# A nanobody on the surface of ribonuclease VapC

The surface this nanobody covered was a patch of helices and adjoining loops on ribonuclease VapC from a Micrarchaeota archaeon, where nonpolar side chains lay among charged ones. All structures and binding effects here were computed, and none were measured.

The target: MVLVDTSTVIDIGRGKKTAAQTVERAAAGGAPKVSAITLFELASSPRGFDEKTRRMLEAFAIVELSSEAAVEAGAAYRTLRSAGQDISALDSLIAGTALCTNEPLATANARHFQRIPNLRVITY

The starting nanobody: QVQLQESGGGLVQAGGSLRLSCAGSGRTSSLDAMAWFRQAPGKEREFVSSIFFESGRTVYRDSVKGRFTIARDNAANAVYLQMNSLKPEDTAVYYCAASEDFFLFAYWGQGTQVTVSS

Predicted starting complex, target first:
Amino acid sequence: MVLVDTSTVIDIGRGKKTAAQTVERAAAGGAPKVSAITLFELASSPRGFDEKTRRMLEAFAIVELSSEAAVEAGAAYRTLRSAGQDISALDSLIAGTALCTNEPLATANARHFQRIPNLRVITY
Amino acid sequence: QVQLQESGGGLVQAGGSLRLSCAGSGRTSSLDAMAWFRQAPGKEREFVSSIFFESGRTVYRDSVKGRFTIARDNAANAVYLQMNSLKPEDTAVYYCAASEDFFLFAYWGQGTQVTVSS
């Protein structure tokens, strides 16, 4: 039970073994999860959503953005911005999804997420 | 170099069962996952199931959950796919794949045909 962010998907796709190993160990008997927000980021990138990454993600469970997760994301976004911390709207939506499902978030960019209250962050 | 060889395909009536085998040979000690994919005529290849060697974790495509079981024989560099309650839509060429990076499947077999008649 682990949600991966876009940076982690990219790292696994580039063959970074520490990222893949960390996610495999955190999955704990289920498919690792990826947000539909990450699919948007991959599809909108200049490189596009390539076949290798699509094939890799077939072993992941896609998590849709719920209204509850959107509200959690908005609260996290407001909290960090009020504290003078930058967070993108897309990162806040991924964080809101992890909070709503009560799952840890695996990321290459722990500093973006570690200030969000109650969010468990796994880094590698 | 890793070589993969599938076997066990064939023709079966709907509701029947088949067991696919995939034997790995060559430099298999670095493998950490194996998987089954399938491709029906005119369709894209799709994931069916995977097994991760260190944890024993298994993953299934939703449409096969409860009907298919992937298992590893540790004594013989092999994985099996037990396919029960087969449906015509399971008709495809089934490919074995292997990974040294958990999720990136670099090694592929030549495939074995499964045909489910109604």

Residues were numbered sequentially along each chain, without an antibody scheme. At the outset, the binder's CDR2 loop lay along the target from E24 to G30, its CDR3 loop reached over the target's I12, A20 and M56, and its framework met the target's R55, E58 and A59. Each round made a substitution in the binder and compared the result with the baseline, the best design up to that point.

## 1. L104->I

In CDR3, L104 rested against the target's G13, K52 and M56. The predicted effect of L104->I on binding, judged against the baseline, was a reduction. The variant could not be placed with confidence. Isoleucine is about as large and greasy as leucine, so its branching near the backbone may have been the difficulty.

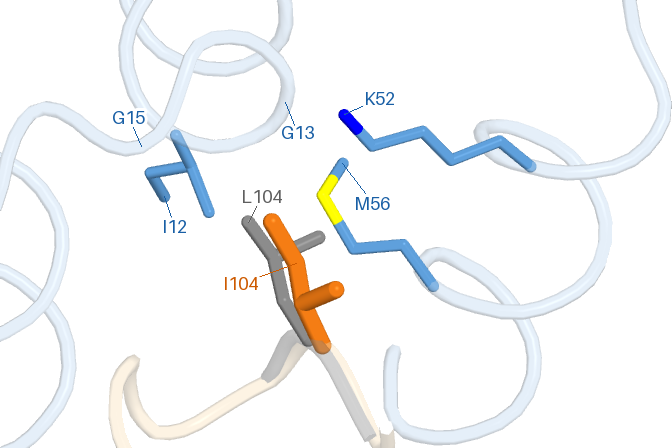
L104->I near the target's G13, K52 and M56, with the old side chain gray, the new one orange and target residues blue. Each close-up shows one of several predicted models, with close polar atoms joined by dashes; the text goes by what most predictions agree on, which may be fewer bonds.

## 2. R57->T

R57, in CDR2, formed a salt bridge with the target's E24, lay along A27, G29 and G30, and hydrogen-bonded to the G30 backbone. Once R57->T was introduced, the modelled interaction strengthened, and this design became the baseline.

T57 hydrogen-bonded to the target's E24, and contacts shifted elsewhere. The binder's F37 moved from the target's R55 to E58, which gained a salt bridge with binder R45 but lost a hydrogen bond to the backbone of binder F47. Binder V59 reached target G30, while binder E54 lost its salt bridge with target R25. The shorter side chain probably let the nanobody settle differently while still engaging E24.

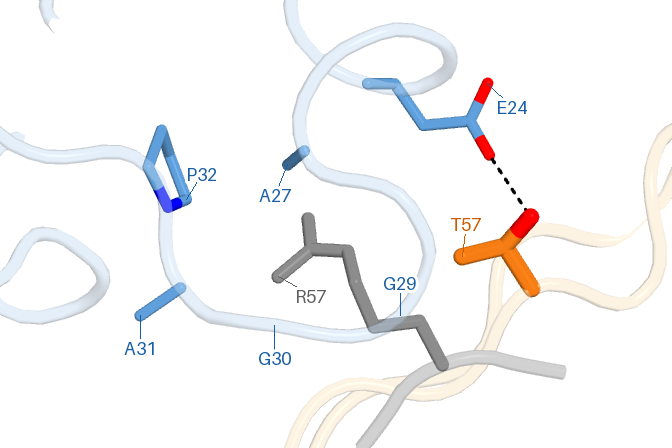
R57->T beside the target's E24, A27, G29 and G30.

## 3. F103->G

The ring of F103, in CDR3, nestled among the target's I12, A20, V23, E24, P32 and F60. The F103->G variant showed far poorer predicted binding. No reliable arrangement emerged, presumably because glycine left this largely hydrophobic patch uncovered and loosened the loop.

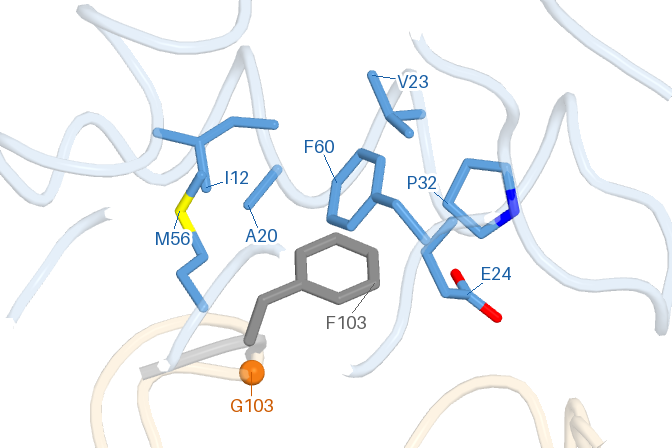
F103->G laid onto the earlier design's pose, with the target's I12, V23, P32 and F60.

## 4. F102->V

Next door in the binder, F102 leaned on the target's A20 and Q21. The computed effect of F102->V was a reduction in binding relative to the baseline. Valine kept only the contact with A20, suggesting that it was too short to cover the same stretch of helix.

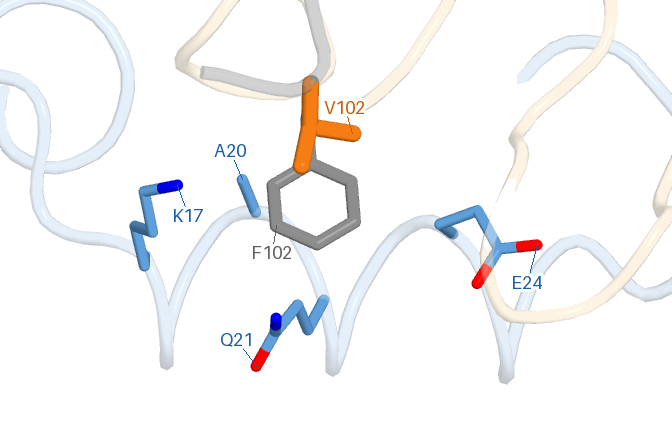
F102->V against the target's K17, A20, Q21 and E24.

## 5. T57->E

Back in CDR2, T57 had its hydrogen bond to the target's E24. With T57->E in place, the predicted interaction weakened sharply. The binder's position became uncertain, but a likely cause was the exchange of a hydrogen-bond donor for a negative charge beside the acidic E24.

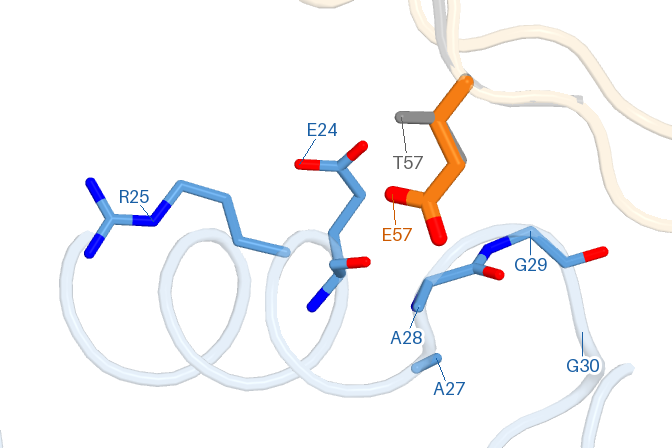
T57->E laid onto the earlier design's pose, near the target's E24, A27 and A28.

## 6. S55->G

S55, also in CDR2, hydrogen-bonded to that same target glutamate, E24. The S55->G variant was expected to bind far more poorly. It gave no dependable model of the complex. Losing the hydroxyl would remove the bond, and glycine may also have made the loop too flexible.

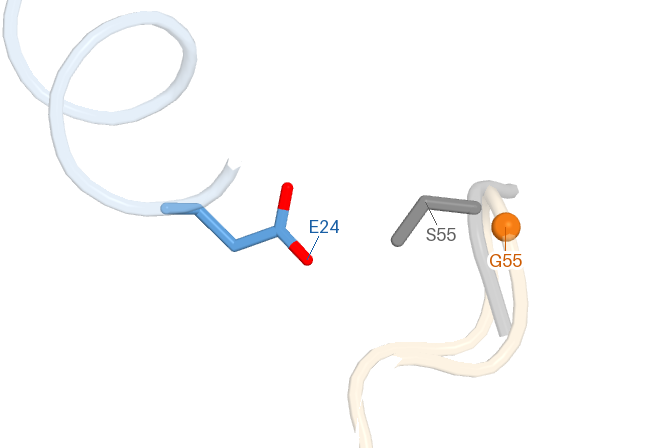
S55->G next to the target's E24.

## 7. F103->M

This round put methionine in place of the binder's F103, which sat against the target's I12, V23, F60 and their neighbours. The effect on predicted binding was a large reduction. No placement was convincing. Nonpolar character alone apparently fell short, perhaps because a flexible chain could not reproduce a broad, rigid ring.

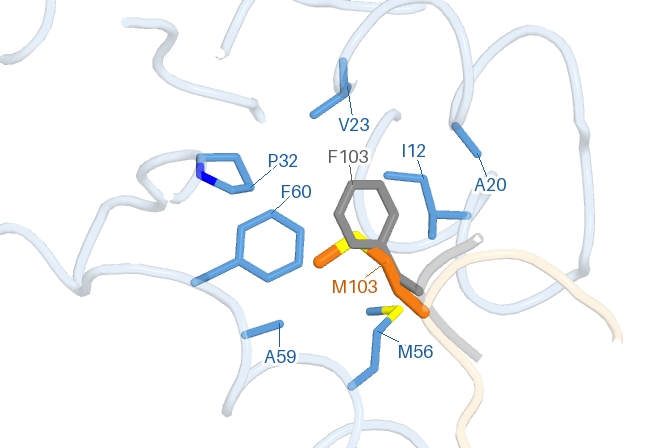
F103->M among the target's I12, V23, P32, M56 and F60.

## 8. D32->Y

Over in CDR1, D32 only grazed the target's K17. Once D32->Y was introduced, the computed interaction weakened greatly. The variant had no trustworthy pose, and so faint a contact did not explain so large a loss. Tyrosine's bulk or the missing negative charge may have mattered.

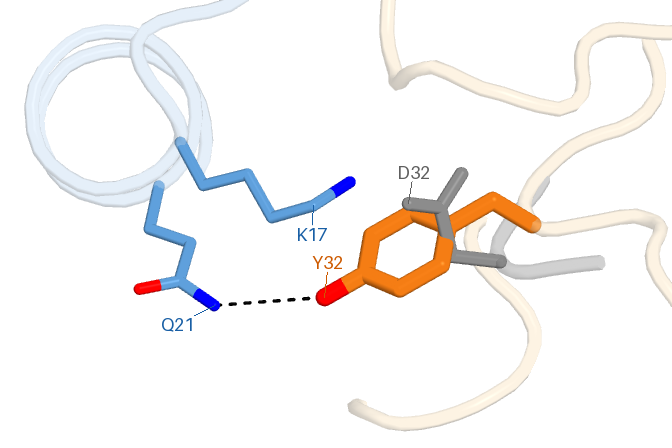
D32->Y near the target's K17 and Q21.

## 9. D32->Q

The binder's D32, at the fringe of the target's K17, was then exchanged for glutamine. The D32->Q variant showed poorer predicted binding. Q32 made no lasting contact with the target. Both replacements removed a negative charge, hinting that aspartate attracted K17 from a distance or helped shape the binder's own loops.

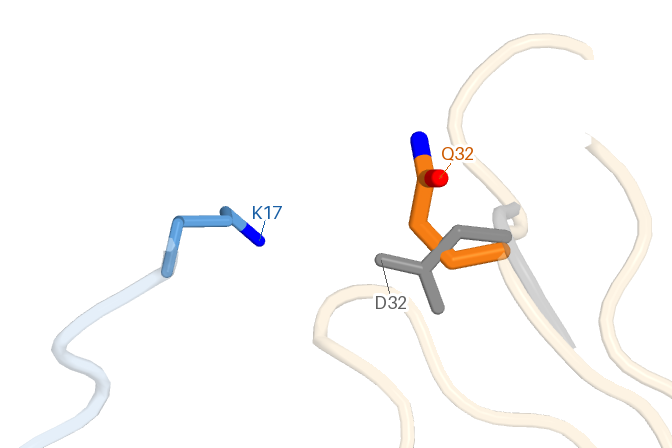
D32->Q near the target's K17.

## 10. S55->Y

Here tyrosine replaced the binder's S55, a hydrogen-bond partner of the target's E24. Judged against the baseline, the effect was a reduction in modelled binding. Y55 lay against the target's R25 instead, and the salt bridge from binder R45 to target E58 disappeared. Together with the glycine result, this suggested a need for a hydroxyl held close to the backbone.

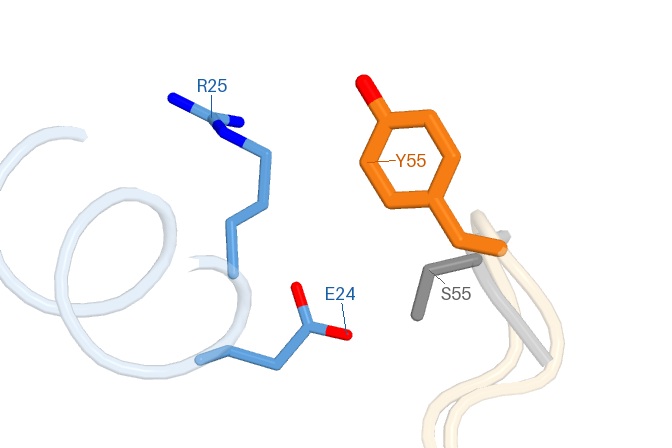
S55->Y beside the target's E24 and R25.

## 11. F103->S

Serine was tried at the binder's F103, facing the target's I12, A20, V23, E24, P32 and F60. Once F103->S was made, the predicted interaction became much weaker. The complex could not be modelled reliably. As with glycine and methionine, the simplest reading was that this patch favored the shape and area of the aromatic ring.

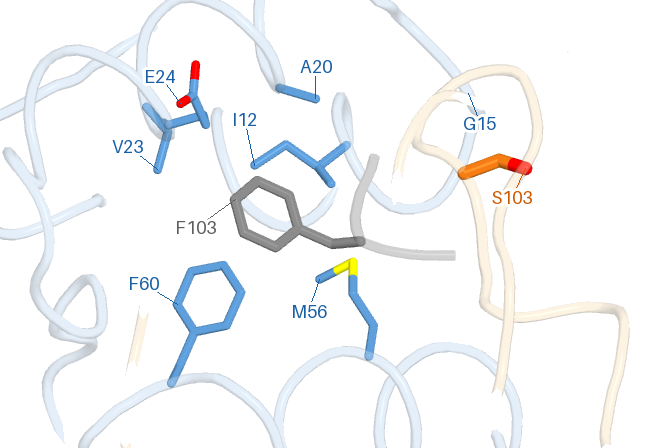
F103->S laid onto the earlier design's pose, with the target's I12, A20, V23 and F60.

## 12. E54->T

E54, in CDR2, had no persistent partner on the target in this baseline. The E54->T variant showed poorer computed binding. Threonine found no partner either, so the contacts left this result unexplained.

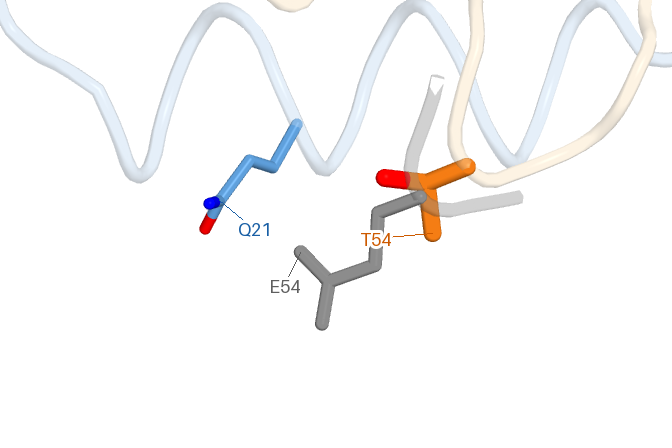
E54->T near the target's Q21.

## 13. V59->N

Further along CDR2, V59 rested on the target's loop residues G30 and A31. The predicted effect of V59->N on binding was a large improvement, and it joined R57->T in the baseline.

N59 hydrogen-bonded to the target backbone at A27 and G30. Around it, binder F47 met target A31, binder T57 met target A28, and binder T58 made a backbone-to-backbone hydrogen bond with target G29. Glycine and alanine leave the main chain accessible, so an amide probably suited this stretch by making bonds that valine's side chain could not.

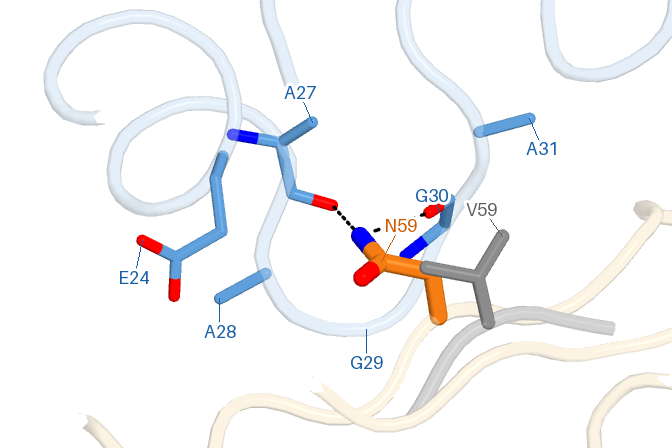
V59->N along the target's A27, A28, G29, G30 and A31.

## 14. D101->S

In this baseline, D101 of CDR3 formed a salt bridge with the target's K17. Once D101->S was introduced, the modelled interaction weakened greatly. Serine merely brushed the target's G15 and K17. Although binder L104 gained a contact with target G13, the binder's F47, T57 and N59 lost their respective links to the target's A31, A28 and A27. The charge pair may therefore have steadied the binder well beyond CDR3.

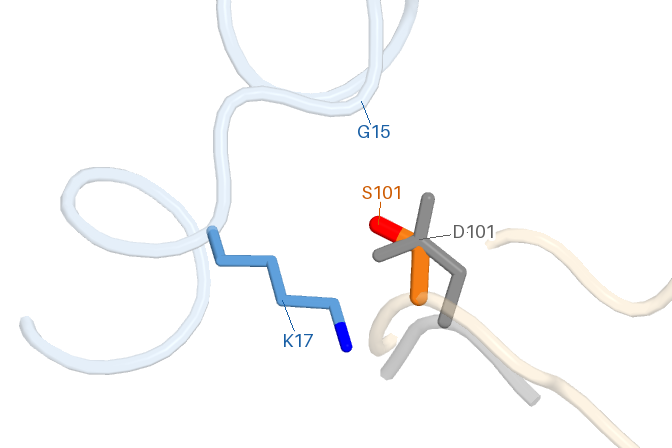
D101->S beside the target's G15 and K17.

## 15. N59->Y

The binder's N59 held the target backbone at A27 and G30 through hydrogen bonds. The N59->Y variant showed far poorer predicted binding. Its placement was unresolved, but tyrosine was plausibly too large, with its hydroxyl too far out to replace those bonds.

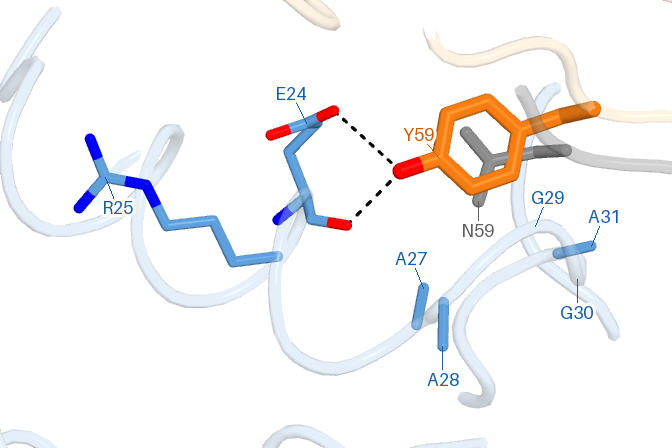
N59->Y near the target's E24, A27, G29 and G30.

## 16. N59->H

Histidine was then tried in place of the binder's N59 and its bonds to the target's A27 and G30. The effect on computed binding was an improvement, and H59 was carried forward with T57.

H59 hydrogen-bonded to the backbone of the target's E24 and lay against E24, A27 and G30, while binder T57 gave up some packing against E24. A compact polar ring seemed to combine backbone bonding, which valine lacked, with close packing, while avoiding tyrosine's bulk.

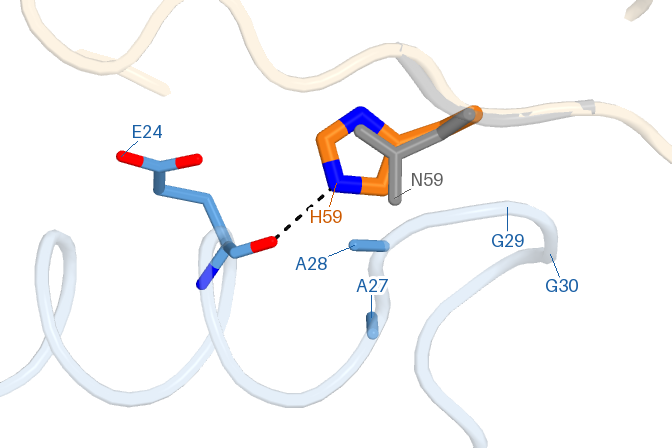
N59->H against the target's E24, A27 and G30.

## 17. L104->Q

The binder's L104 now touched the target's K52 and M56. The L104->Q variant showed essentially unchanged predicted binding, so the baseline kept leucine.

Q104 stayed against M56 and hydrogen-bonded to the backbone of the target's I12. Binder R45 no longer sat near the like-charged target R55, but binder F103 lost contact with the target's I12 and A20. These gains and losses may have cancelled. Glutamine, like leucine and unlike isoleucine, is unbranched next to the backbone, which could explain its tolerance here.

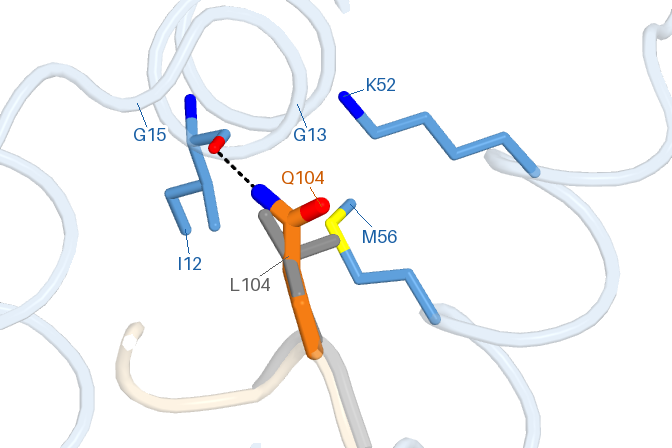
L104->Q near the target's I12, K52 and M56.

## 18. F102->I

The binder's F102 by now spanned the target's K17, A20, Q21 and E24. With F102->I introduced, the design was expected to bind far more poorly. Isoleucine retained all of these but K17. Binder H59 gained a hydrogen bond to the target's G30 backbone, while binder Y60 lost its own. As with valine, a smaller branched side chain seemed unable to cover the helix as the ring had, though the contacts only partly accounted for the size of the loss.

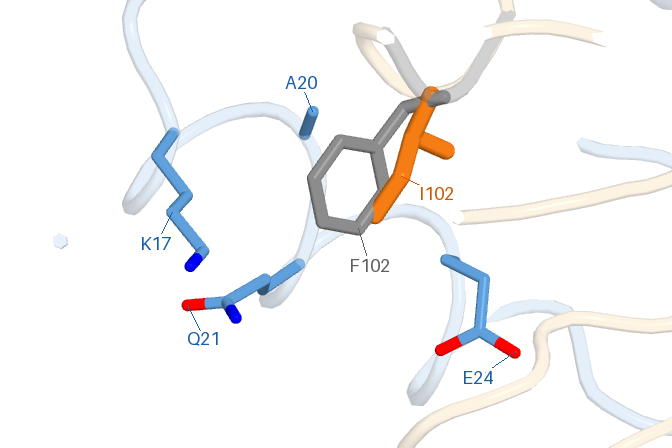
F102->I against the target's K17, A20, Q21 and E24.

## What this target wants from a binder

The best design carried R57->T/V59->H. It was predicted to bind far better than the start, and its interface was modelled with confidence.

Its sequence: QVQLQESGGGLVQAGGSLRLSCAGSGRTSSLDAMAWFRQAPGKEREFVSSIFFESGTTHYRDSVKGRFTIARDNAANAVYLQMNSLKPEDTAVYYCAASEDFFLFAYWGQGTQVTVSS

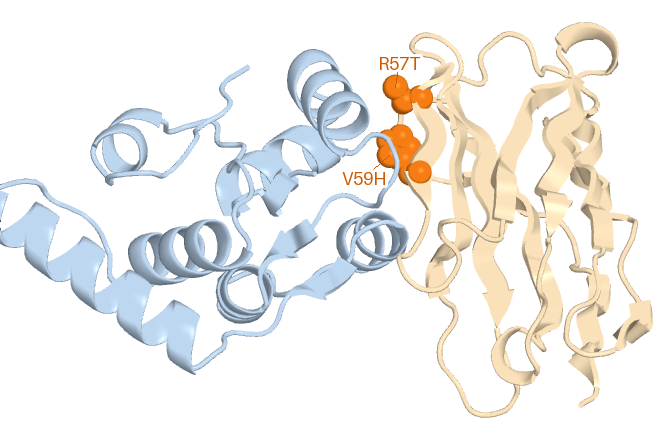
The whole final complex, with the target pale blue, the binder pale orange and the side chains of R57->T/V59->H as orange spheres.

In CDR3, the predictions favored aromatic rings: F103 on the target's hydrophobic patch around I12, V23, P32 and F60, and F102 along the target helix at A20 and Q21. Binder position 104 accepted leucine or glutamine against the target's M56.

In CDR2, they favored compact polar side chains. S55 and T57 offered hydroxyls to the target's E24, while histidine at 59, or less favorably asparagine, bonded to the target backbone. The binder's T58, Y60 and K65 extended that bonding along the target's G29 to A31, and framework residues F37, R45 and F47 met the target's E58 and A59, although none of these binder positions was varied.

The predictions argued against replacing either CDR3 ring with the nonaromatic residues tried, placing an acid at binder position 57, or using glycine at 55, tyrosine at 55 or 59, or isoleucine at 104. They also favored keeping the binder's acidic D32, E54 and D101, even though their direct contacts were faint or came and went.